# Fitting a minibinder to a DUF4375 protein

How do you cover a surface that is oily in some places and charged in others? That is the problem posed by our target, a DUF4375 domain-containing protein from Terriglobia. Its site mixes aromatic and aliphatic side chains with acidic and polar ones, and a binder has to reckon with both kinds.

Here is the target: MDADSSRRTWQVLELSDADLLEAIQRILTERASGDPYGEDGAFAANIANLSPGLRAMAATHWLDISLALDSITWHFGNFGEPGLVAATEAGLRELGLHELAGCFAEARDLMIPLLSHCTEADGNPYDILNQSGLQERGKELDTRAEAIADLARDESLIYEAWIQYARQHPERVFDV

And here is our starting minibinder, 74 residues long: MSKREEFKEEAKEILSDFGVDDEELLEEIVDLYAKFVDVSFFDSTVPFAKFLKKRTGNKRAASRLIRLFVRFLQ

Predicted structure:
Amino acid sequence: MDADSSRRTWQVLELSDADLLEAIQRILTERASGDPYGEDGAFAANIANLSPGLRAMAATHWLDISLALDSITWHFGNFGEPGLVAATEAGLRELGLHELAGCFAEARDLMIPLLSHCTEADGNPYDILNQSGLQERGKELDTRAEAIADLARDESLIYEAWIQYARQHPERVFDV
Amino acid sequence: MSKREEFKEEAKEILSDFGVDDEELLEEIVDLYAKFVDVSFFDSTVPFAKFLKKRTGNKRAASRLIRLFVRFLQ
Repeated sequence: MDADSSRRTWQVLELSDADLLEAIQRILTERASGDPYGEDGAFAANIANLSPGLRAMAATHWLDISLALDSITWHFGNFGEPGLVAATEAGLRELGLHELAGCFAEARDLMIPLLSHCTEADGNPYDILNQSGLQERGKELDTRAEAIADLARDESLIYEAWIQYARQHPERVFDV
Repeated sequence: MSKREEFKEEAKEILSDFGVDDEELLEEIVDLYAKFVDVSFFDSTVPFAKFLKKRTGNKRAASRLIRLFVRFLQ
């Protein structure tokens, strides 16, 4: 394990960014199973057993989807399960994305109470914000998150953070 | 019924809920699903999300379709 382990760590550091991201995504697919849209806490419990880096990546992936499709406030309508929300903020901080983590925490504090008081089966976050008179606050957070995400050198600030983290801490990503 | 046909029927229902009646788009969505069914789960969701947002012009429809996609890749 000693020489073989050192060689595996070196091989990770030699990968291109694209190959490293693909390797990370493959491991996440194998180990972070479950429904991130589920409300029973099963996905959050499953990823809690992963290494710190994989756990951070498994959770923040879904925020990356939200930022690509919707917005940071809308995120909580899709991924509002408390365990996953907590894992996502912690994951952003583990990855060193502190400005985005702060914005995420503020958006959580706005959206979770509003969504948890919604009696409708399919509460639309934007409608709930409008009905509550909080649409301007929601827009401010969405704009701030978009501005932070636009600091990316390529398509995804979060994926760039995954790659950088994996090069700095391969033992926190690729452990069994 | 195959997983591909099940996905297609549910995707068509989602598009209809958002007033989208575009058989070419539906076939593109289903073909993309079939292309990604054996690819890394975490690798495929972002490209699929970006495609859906661009092609539907409706981010809520795209969000519902990516949720469907995630369920069928599990």

Every structure and outcome here is a computer prediction, untested by experiment. Each step mutates the best design so far and is compared with it.

## Step 1: F42T

We begin in the binder's third helix, where Phe42 nestles among the target's Gln25, Leu28, Thr29, Ala32, His61 and Trp62. With threonine there, predicted binding is reduced. The new residue reaches only Gln25 and His61, and the backbone hydrogen bond to Thr29 disappears. Threonine is probably too small and polar for this pocket.

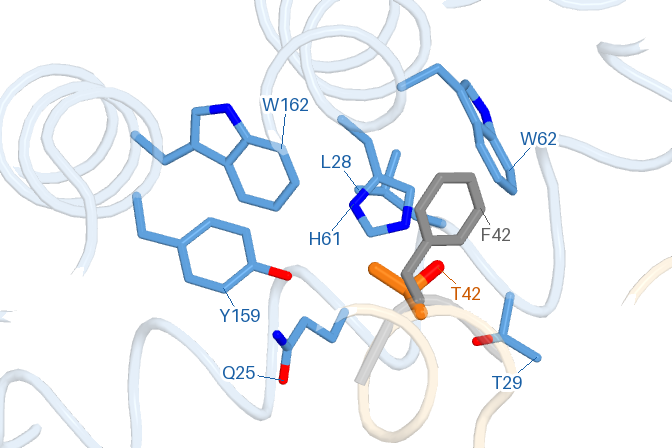
F42T, with the old side chain gray, the new one orange, and target residues including Leu28, His61 and Trp62 blue. Throughout, dashed lines are the polar contacts of just the one model drawn; some don't hold up in repeat predictions, and the text doesn't count them.

## Step 2: D43I + V46S + A49K

In the same helix, Asp43 touches the target's Gln25, Val46 its Ile65 and Tyr159, and Ala49 its Leu69. The triple mutant is predicted to bind more tightly, and we carry it forward.

On the target, Ile43 now meets Arg26 as well as Gln25, while Ser46 only grazes Gln25 and Tyr159. Lys49 lies across Ile65, Ala68 and Leu69 and forms a salt bridge with Asp64. Meanwhile, the binder's Ser63 switches its hydrogen bond from the target's Asn78 to Asp70. Lysine plausibly suits its spot, offering a hydrocarbon stem to the oily patch and a charged tip to the acid, but we cannot divide the credit among these mutations.

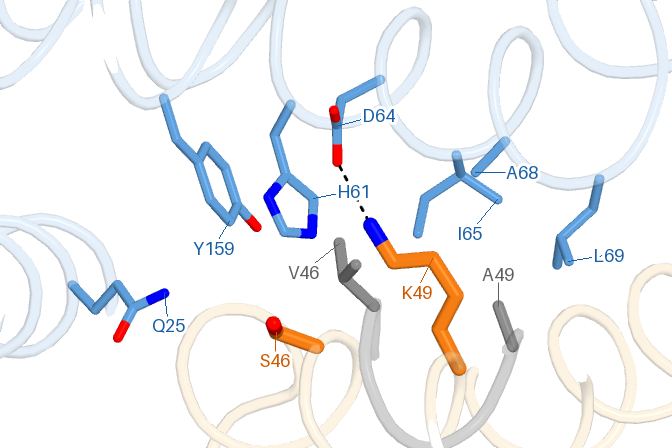
A49K and V46S, with the target's Asp64, Ile65, Leu69 and Tyr159.

## Step 3: I66N

Ile66, in the fourth helix, just brushes the target's Tyr37, Ile65 and Leu69. Asparagine makes this design inferior by the score. It hydrogen-bonds to Tyr37 and touches Leu69, but the binder's Lys53, Ala62 and Ser63 lose hold of that leucine. An amide may fit poorly in such nonpolar surroundings.

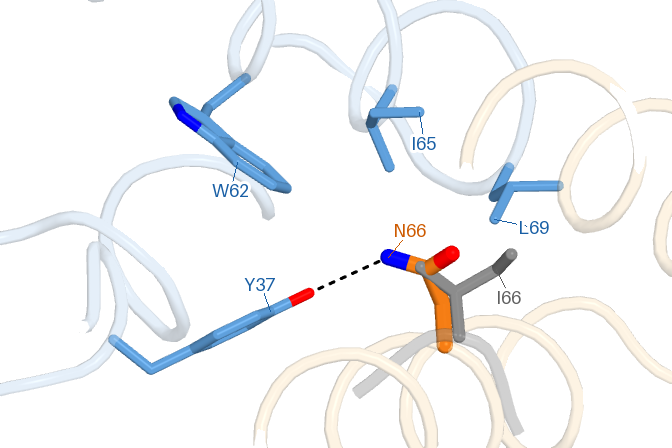
I66N beside the target's Tyr37, Ile65 and Leu69.

## Step 4: S63T

One turn away, Ser63 rests against the target's Leu69 and hydrogen-bonds to Asp70. Add a methyl group, and predicted affinity decreases sharply. Thr63 keeps the hydrogen bond, but both it and the binder's Lys53 lose Leu69. Perhaps there is no room for a branched side chain.

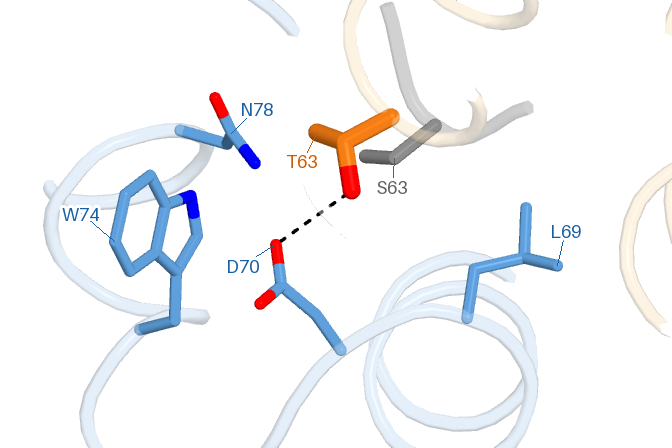
S63T near the target's Leu69, Asp70 and Asn78.

## Step 5: I43R

Ile43 leans on the target's Gln25 and Arg26. The arginine variant is expected to be a much weaker binder. It cannot be placed reliably, so we have no contacts to inspect, though repulsion from Arg26 is a reasonable guess.

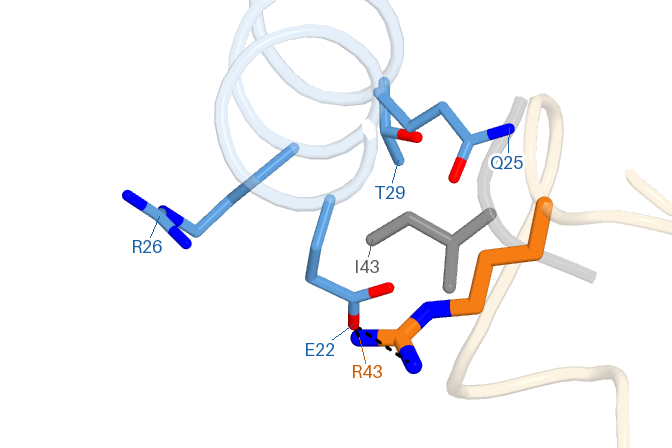
I43R with the target's Glu22, Gln25, Arg26 and Thr29.

## Step 6: F42Y + I43S + S63T

Phe42 now sits among the target's Leu28, Ala32, Phe43, Ala58 and His61. Ile43 meets the target's Gln25 and Arg26, and Ser63 its Leu69 and Asp70. Together, these mutations greatly reduce predicted binding.

Tyr42 fills the pocket and hydrogen-bonds to the backbone of the target's Ala32. Ser43 bonds to Gln25 but gives up Arg26, and Thr63 again leaves Leu69. Since S63T is costly alone, we cannot blame the tyrosine.

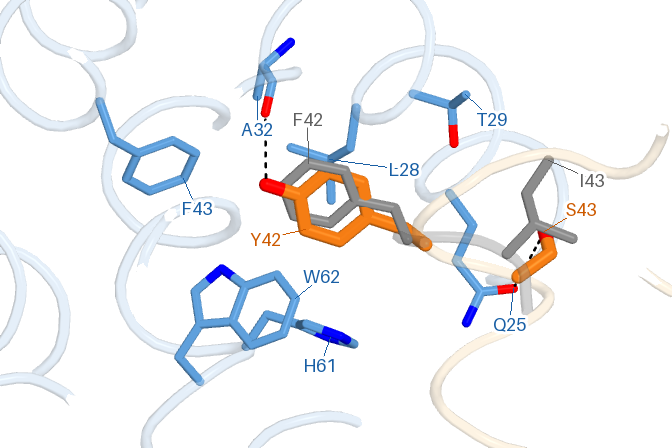
F42Y and I43S, with the target's Gln25, Thr29, Ala32 and Trp62.

## Step 7: F42H

Next, histidine replaces Phe42 in its pocket by the target's Leu28, Ala32 and His61. This design is predicted to bind far more weakly. Its position on the target is uncertain, but the result suggests that a polar ring cannot substitute for a hydrophobic one.

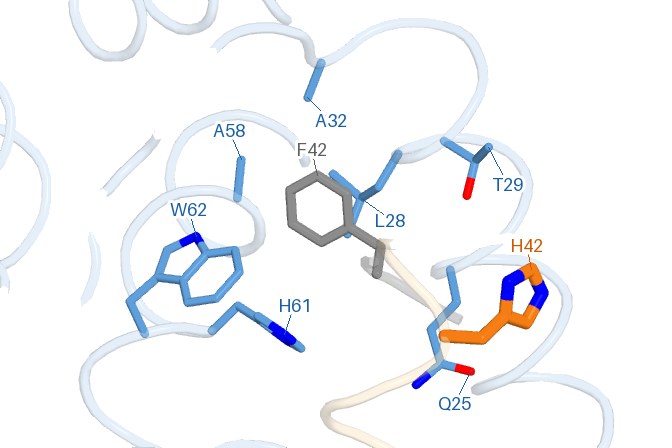
F42H, laid onto the earlier design's pose, with the target's Leu28, Ala32 and His61.

## Step 8: V70D

Val70, in the binder's fourth helix, tucks against the target's Pro36, Tyr37 and Trp62. With aspartate, predicted affinity drops steeply, and no dependable arrangement emerges. Pressing a carboxylate against those rings would probably strip away its water without supplying a countercharge.

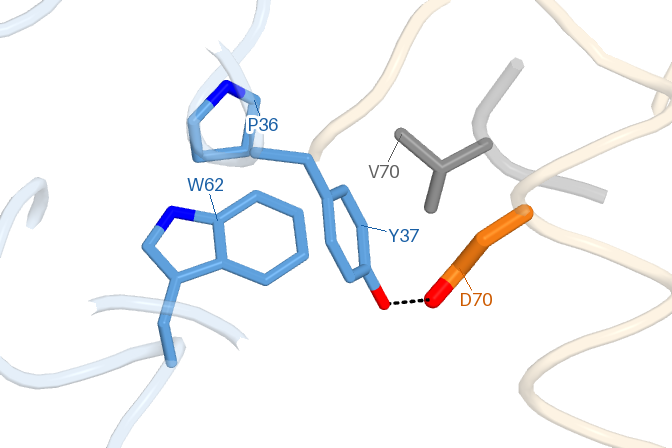
V70D facing the target's Pro36, Tyr37 and Trp62.

## Step 9: F41V + F42Q + R60K

Phe41 touches the target's Pro36 and Trp62, and Phe42 occupies the pocket by Leu28. Arg60, in the fourth helix, pairs with the target's Asp70 and lies against Trp74. The combination is far inferior by the score, and its placement is unresolved. Losing both phenyl rings is a likely cause, although no mutation is isolated here.

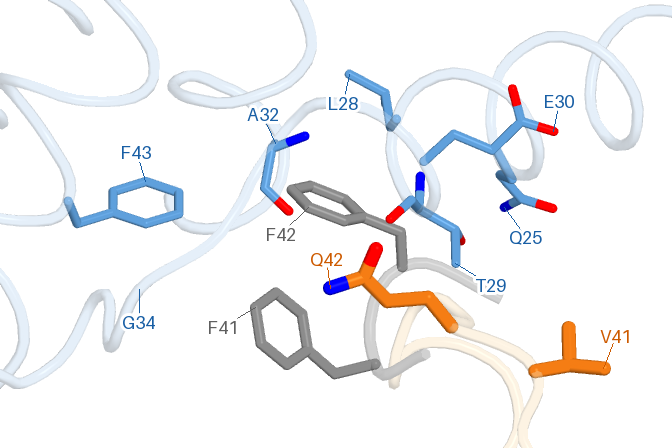
F42Q and F41V, laid onto the earlier design's pose, with the target's Leu28, Thr29 and Ala32.

## Step 10: V37K

Val37, in the binder's second helix, has no persistent contact with the target. With lysine, predicted binding is improved, and this becomes the best design so far. Lys37 makes no lasting contact either, so the contacts don't explain the gain. Positive charge might favor an acidic target from a distance, but that is speculation.

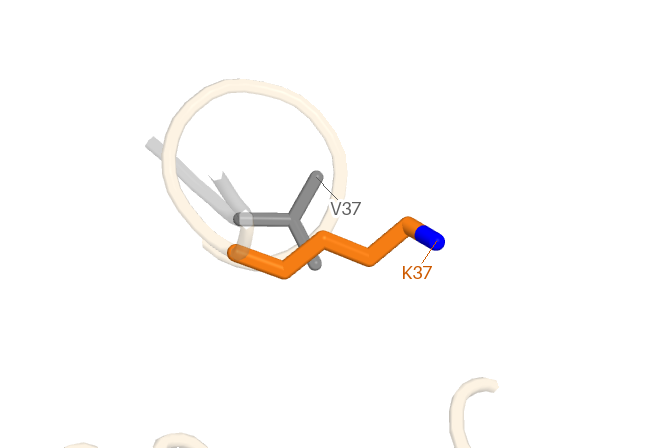
V37K, with no target residue close enough to draw.

## Step 11: S40P

Ser40, in the loop before the third helix, touches and hydrogen-bonds to the target's Thr29. The proline variant is expected to be a weaker binder. Pro40 still touches Thr29, but the bond is gone, as is one from the binder's Gln74 to the backbone of the target's Asp35. The missing hydroxyl or a stiffer loop could be responsible.

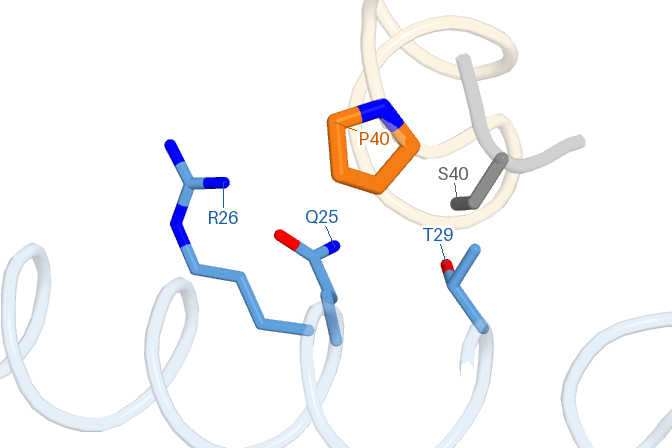
S40P with the target's Gln25, Arg26 and Thr29.

## Step 12: I66N

We return to Ile66, which in this background skims the target's Tyr37, Trp62, Ile65 and Leu69. Predicted affinity decreases, this time by a wide margin. Asn66 touches only Leu69, the binder's Ala62 loses that leucine, and Gln74 loses its hydrogen bond. Even a loosely touching position seems to need nonpolar character.

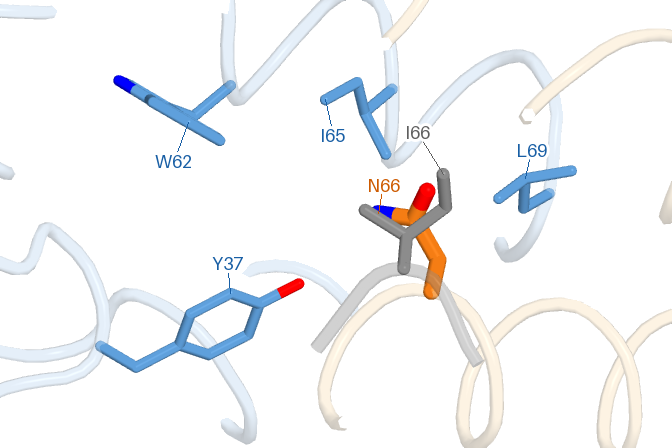
I66N among the target's Tyr37, Trp62, Ile65 and Leu69.

## Step 13: S63T

Ser63 still touches the target's Leu69 and bonds to Asp70. Threonine again leaves predicted binding much reduced. It keeps that bond but abandons Leu69, while the binder's Arg60 loses its salt bridge and Gln74 its hydrogen bond. Crowding by the methyl group would fit both backgrounds.

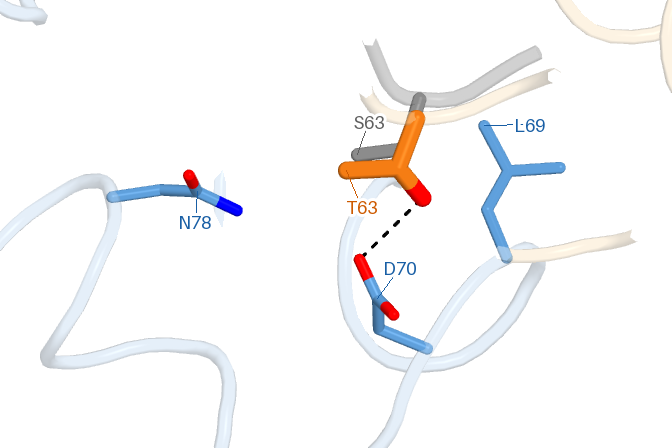
S63T beside the target's Leu69, Asp70 and Asn78.

## Step 14: R4K + I66N + R71K

Arg4 and Arg71, in the first and fourth helices, keep no regular contact with the target, while Ile66 skims its nonpolar patch. This variant is predicted to bind much more weakly. Neither lysine engages the target, and Asn66 retains only Leu69. The pattern repeats I66N alone, which probably accounts for the loss.

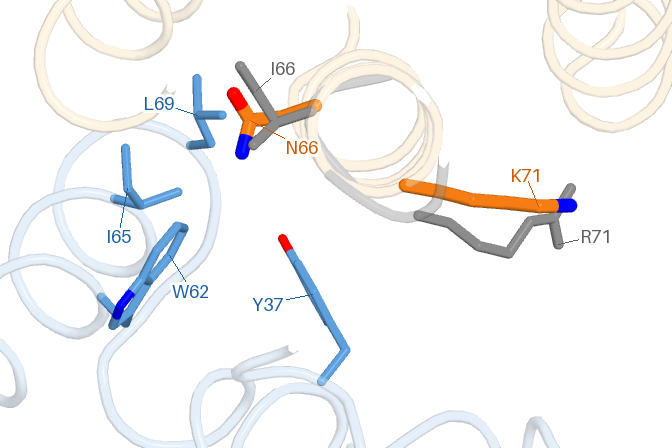
I66N and R71K, with the target's Tyr37, Trp62, Ile65 and Leu69.

## Step 15: S16E + I66N + Q74L

Ser16, in the first helix, has no stable target contact, and Ile66 borders the same patch. The binder's terminal Gln74 hydrogen-bonds to the backbone of the target's Asp35. By the score, the result is far inferior.

Glu16 stays unengaged, Asn66 holds only Leu69, and Leu74 touches Asp35 without the bond. The binder's Arg60 also loses its salt bridge. I66N could explain the decline, leaving the other mutations' effects unknown.

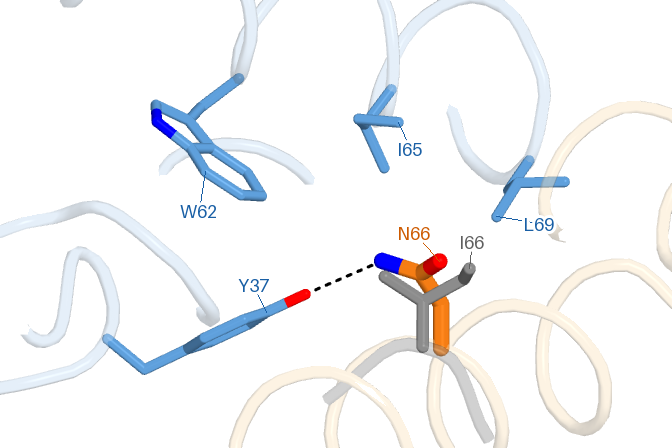
I66N near the target's Tyr37, Trp62, Ile65 and Leu69.

## Step 16: F42L

Phe42 currently contacts the target's Gln25, Leu28, Thr29, Ala32 and His61. With leucine, predicted binding is essentially unchanged, and we keep phenylalanine. Leu42 settles against the target's Trp62 instead. Given threonine and histidine, hydrophobic bulk appears to matter more than aromaticity.

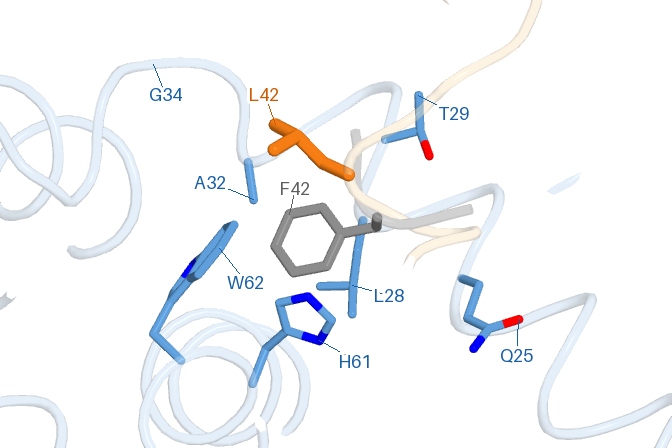
F42L with the target's Leu28, Thr29, His61 and Trp62.

## Step 17: E13Q

Glu13, in the first helix, maintains no contact with the target. When it becomes glutamine, predicted affinity decreases. Gln13 is just as uninvolved, and although the binder's distant Gln74 loses its hydrogen bond, the contacts offer no clear explanation.

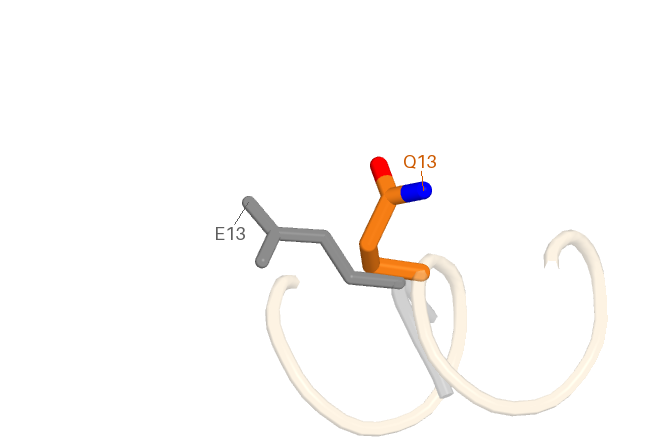
E13Q, with no target residue near enough to show.

## What this target wants

Our best design carries D43I + V46S + A49K + V37K. It is predicted to bind far more tightly than the start, and its interface is modelled with confidence.

Here is its sequence: MSKREEFKEEAKEILSDFGVDDEELLEEIVDLYAKFKDVSFFISTSPFKKFLKKRTGNKRAASRLIRLFVRFLQ

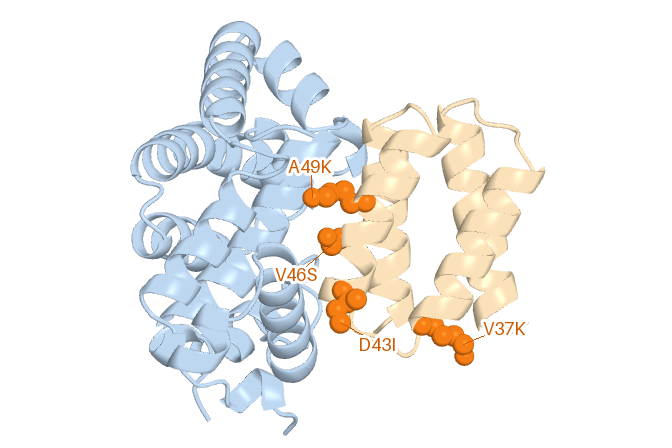
The final complex, with the target pale blue, the binder pale orange, and side chains that differ from the start as orange spheres.

The predictions favor a nonpolar center built from the binder's third and fourth helices. Position 42 wants a sizable hydrophobic residue, phenylalanine or leucine. Val70 and Phe41 cover the target's Trp62, and Ile66 is preferred despite its light touch.

Around that center, the favored design keeps serines at 40 and 63, bonded to the target's Thr29 and Asp70. Its Lys49, Lys50 and Arg60 pair with the target's Asp64, Glu155 and Asp70, and Ile43 lies against Arg26, though the salt bridges are never tested individually. Lys37 and Glu13 are favored for reasons the contacts don't reveal.

The predictions argue against threonine or histidine at 42, asparagine at 66, aspartate at 70, arginine at 43, proline at 40, and even one extra methyl group at 63.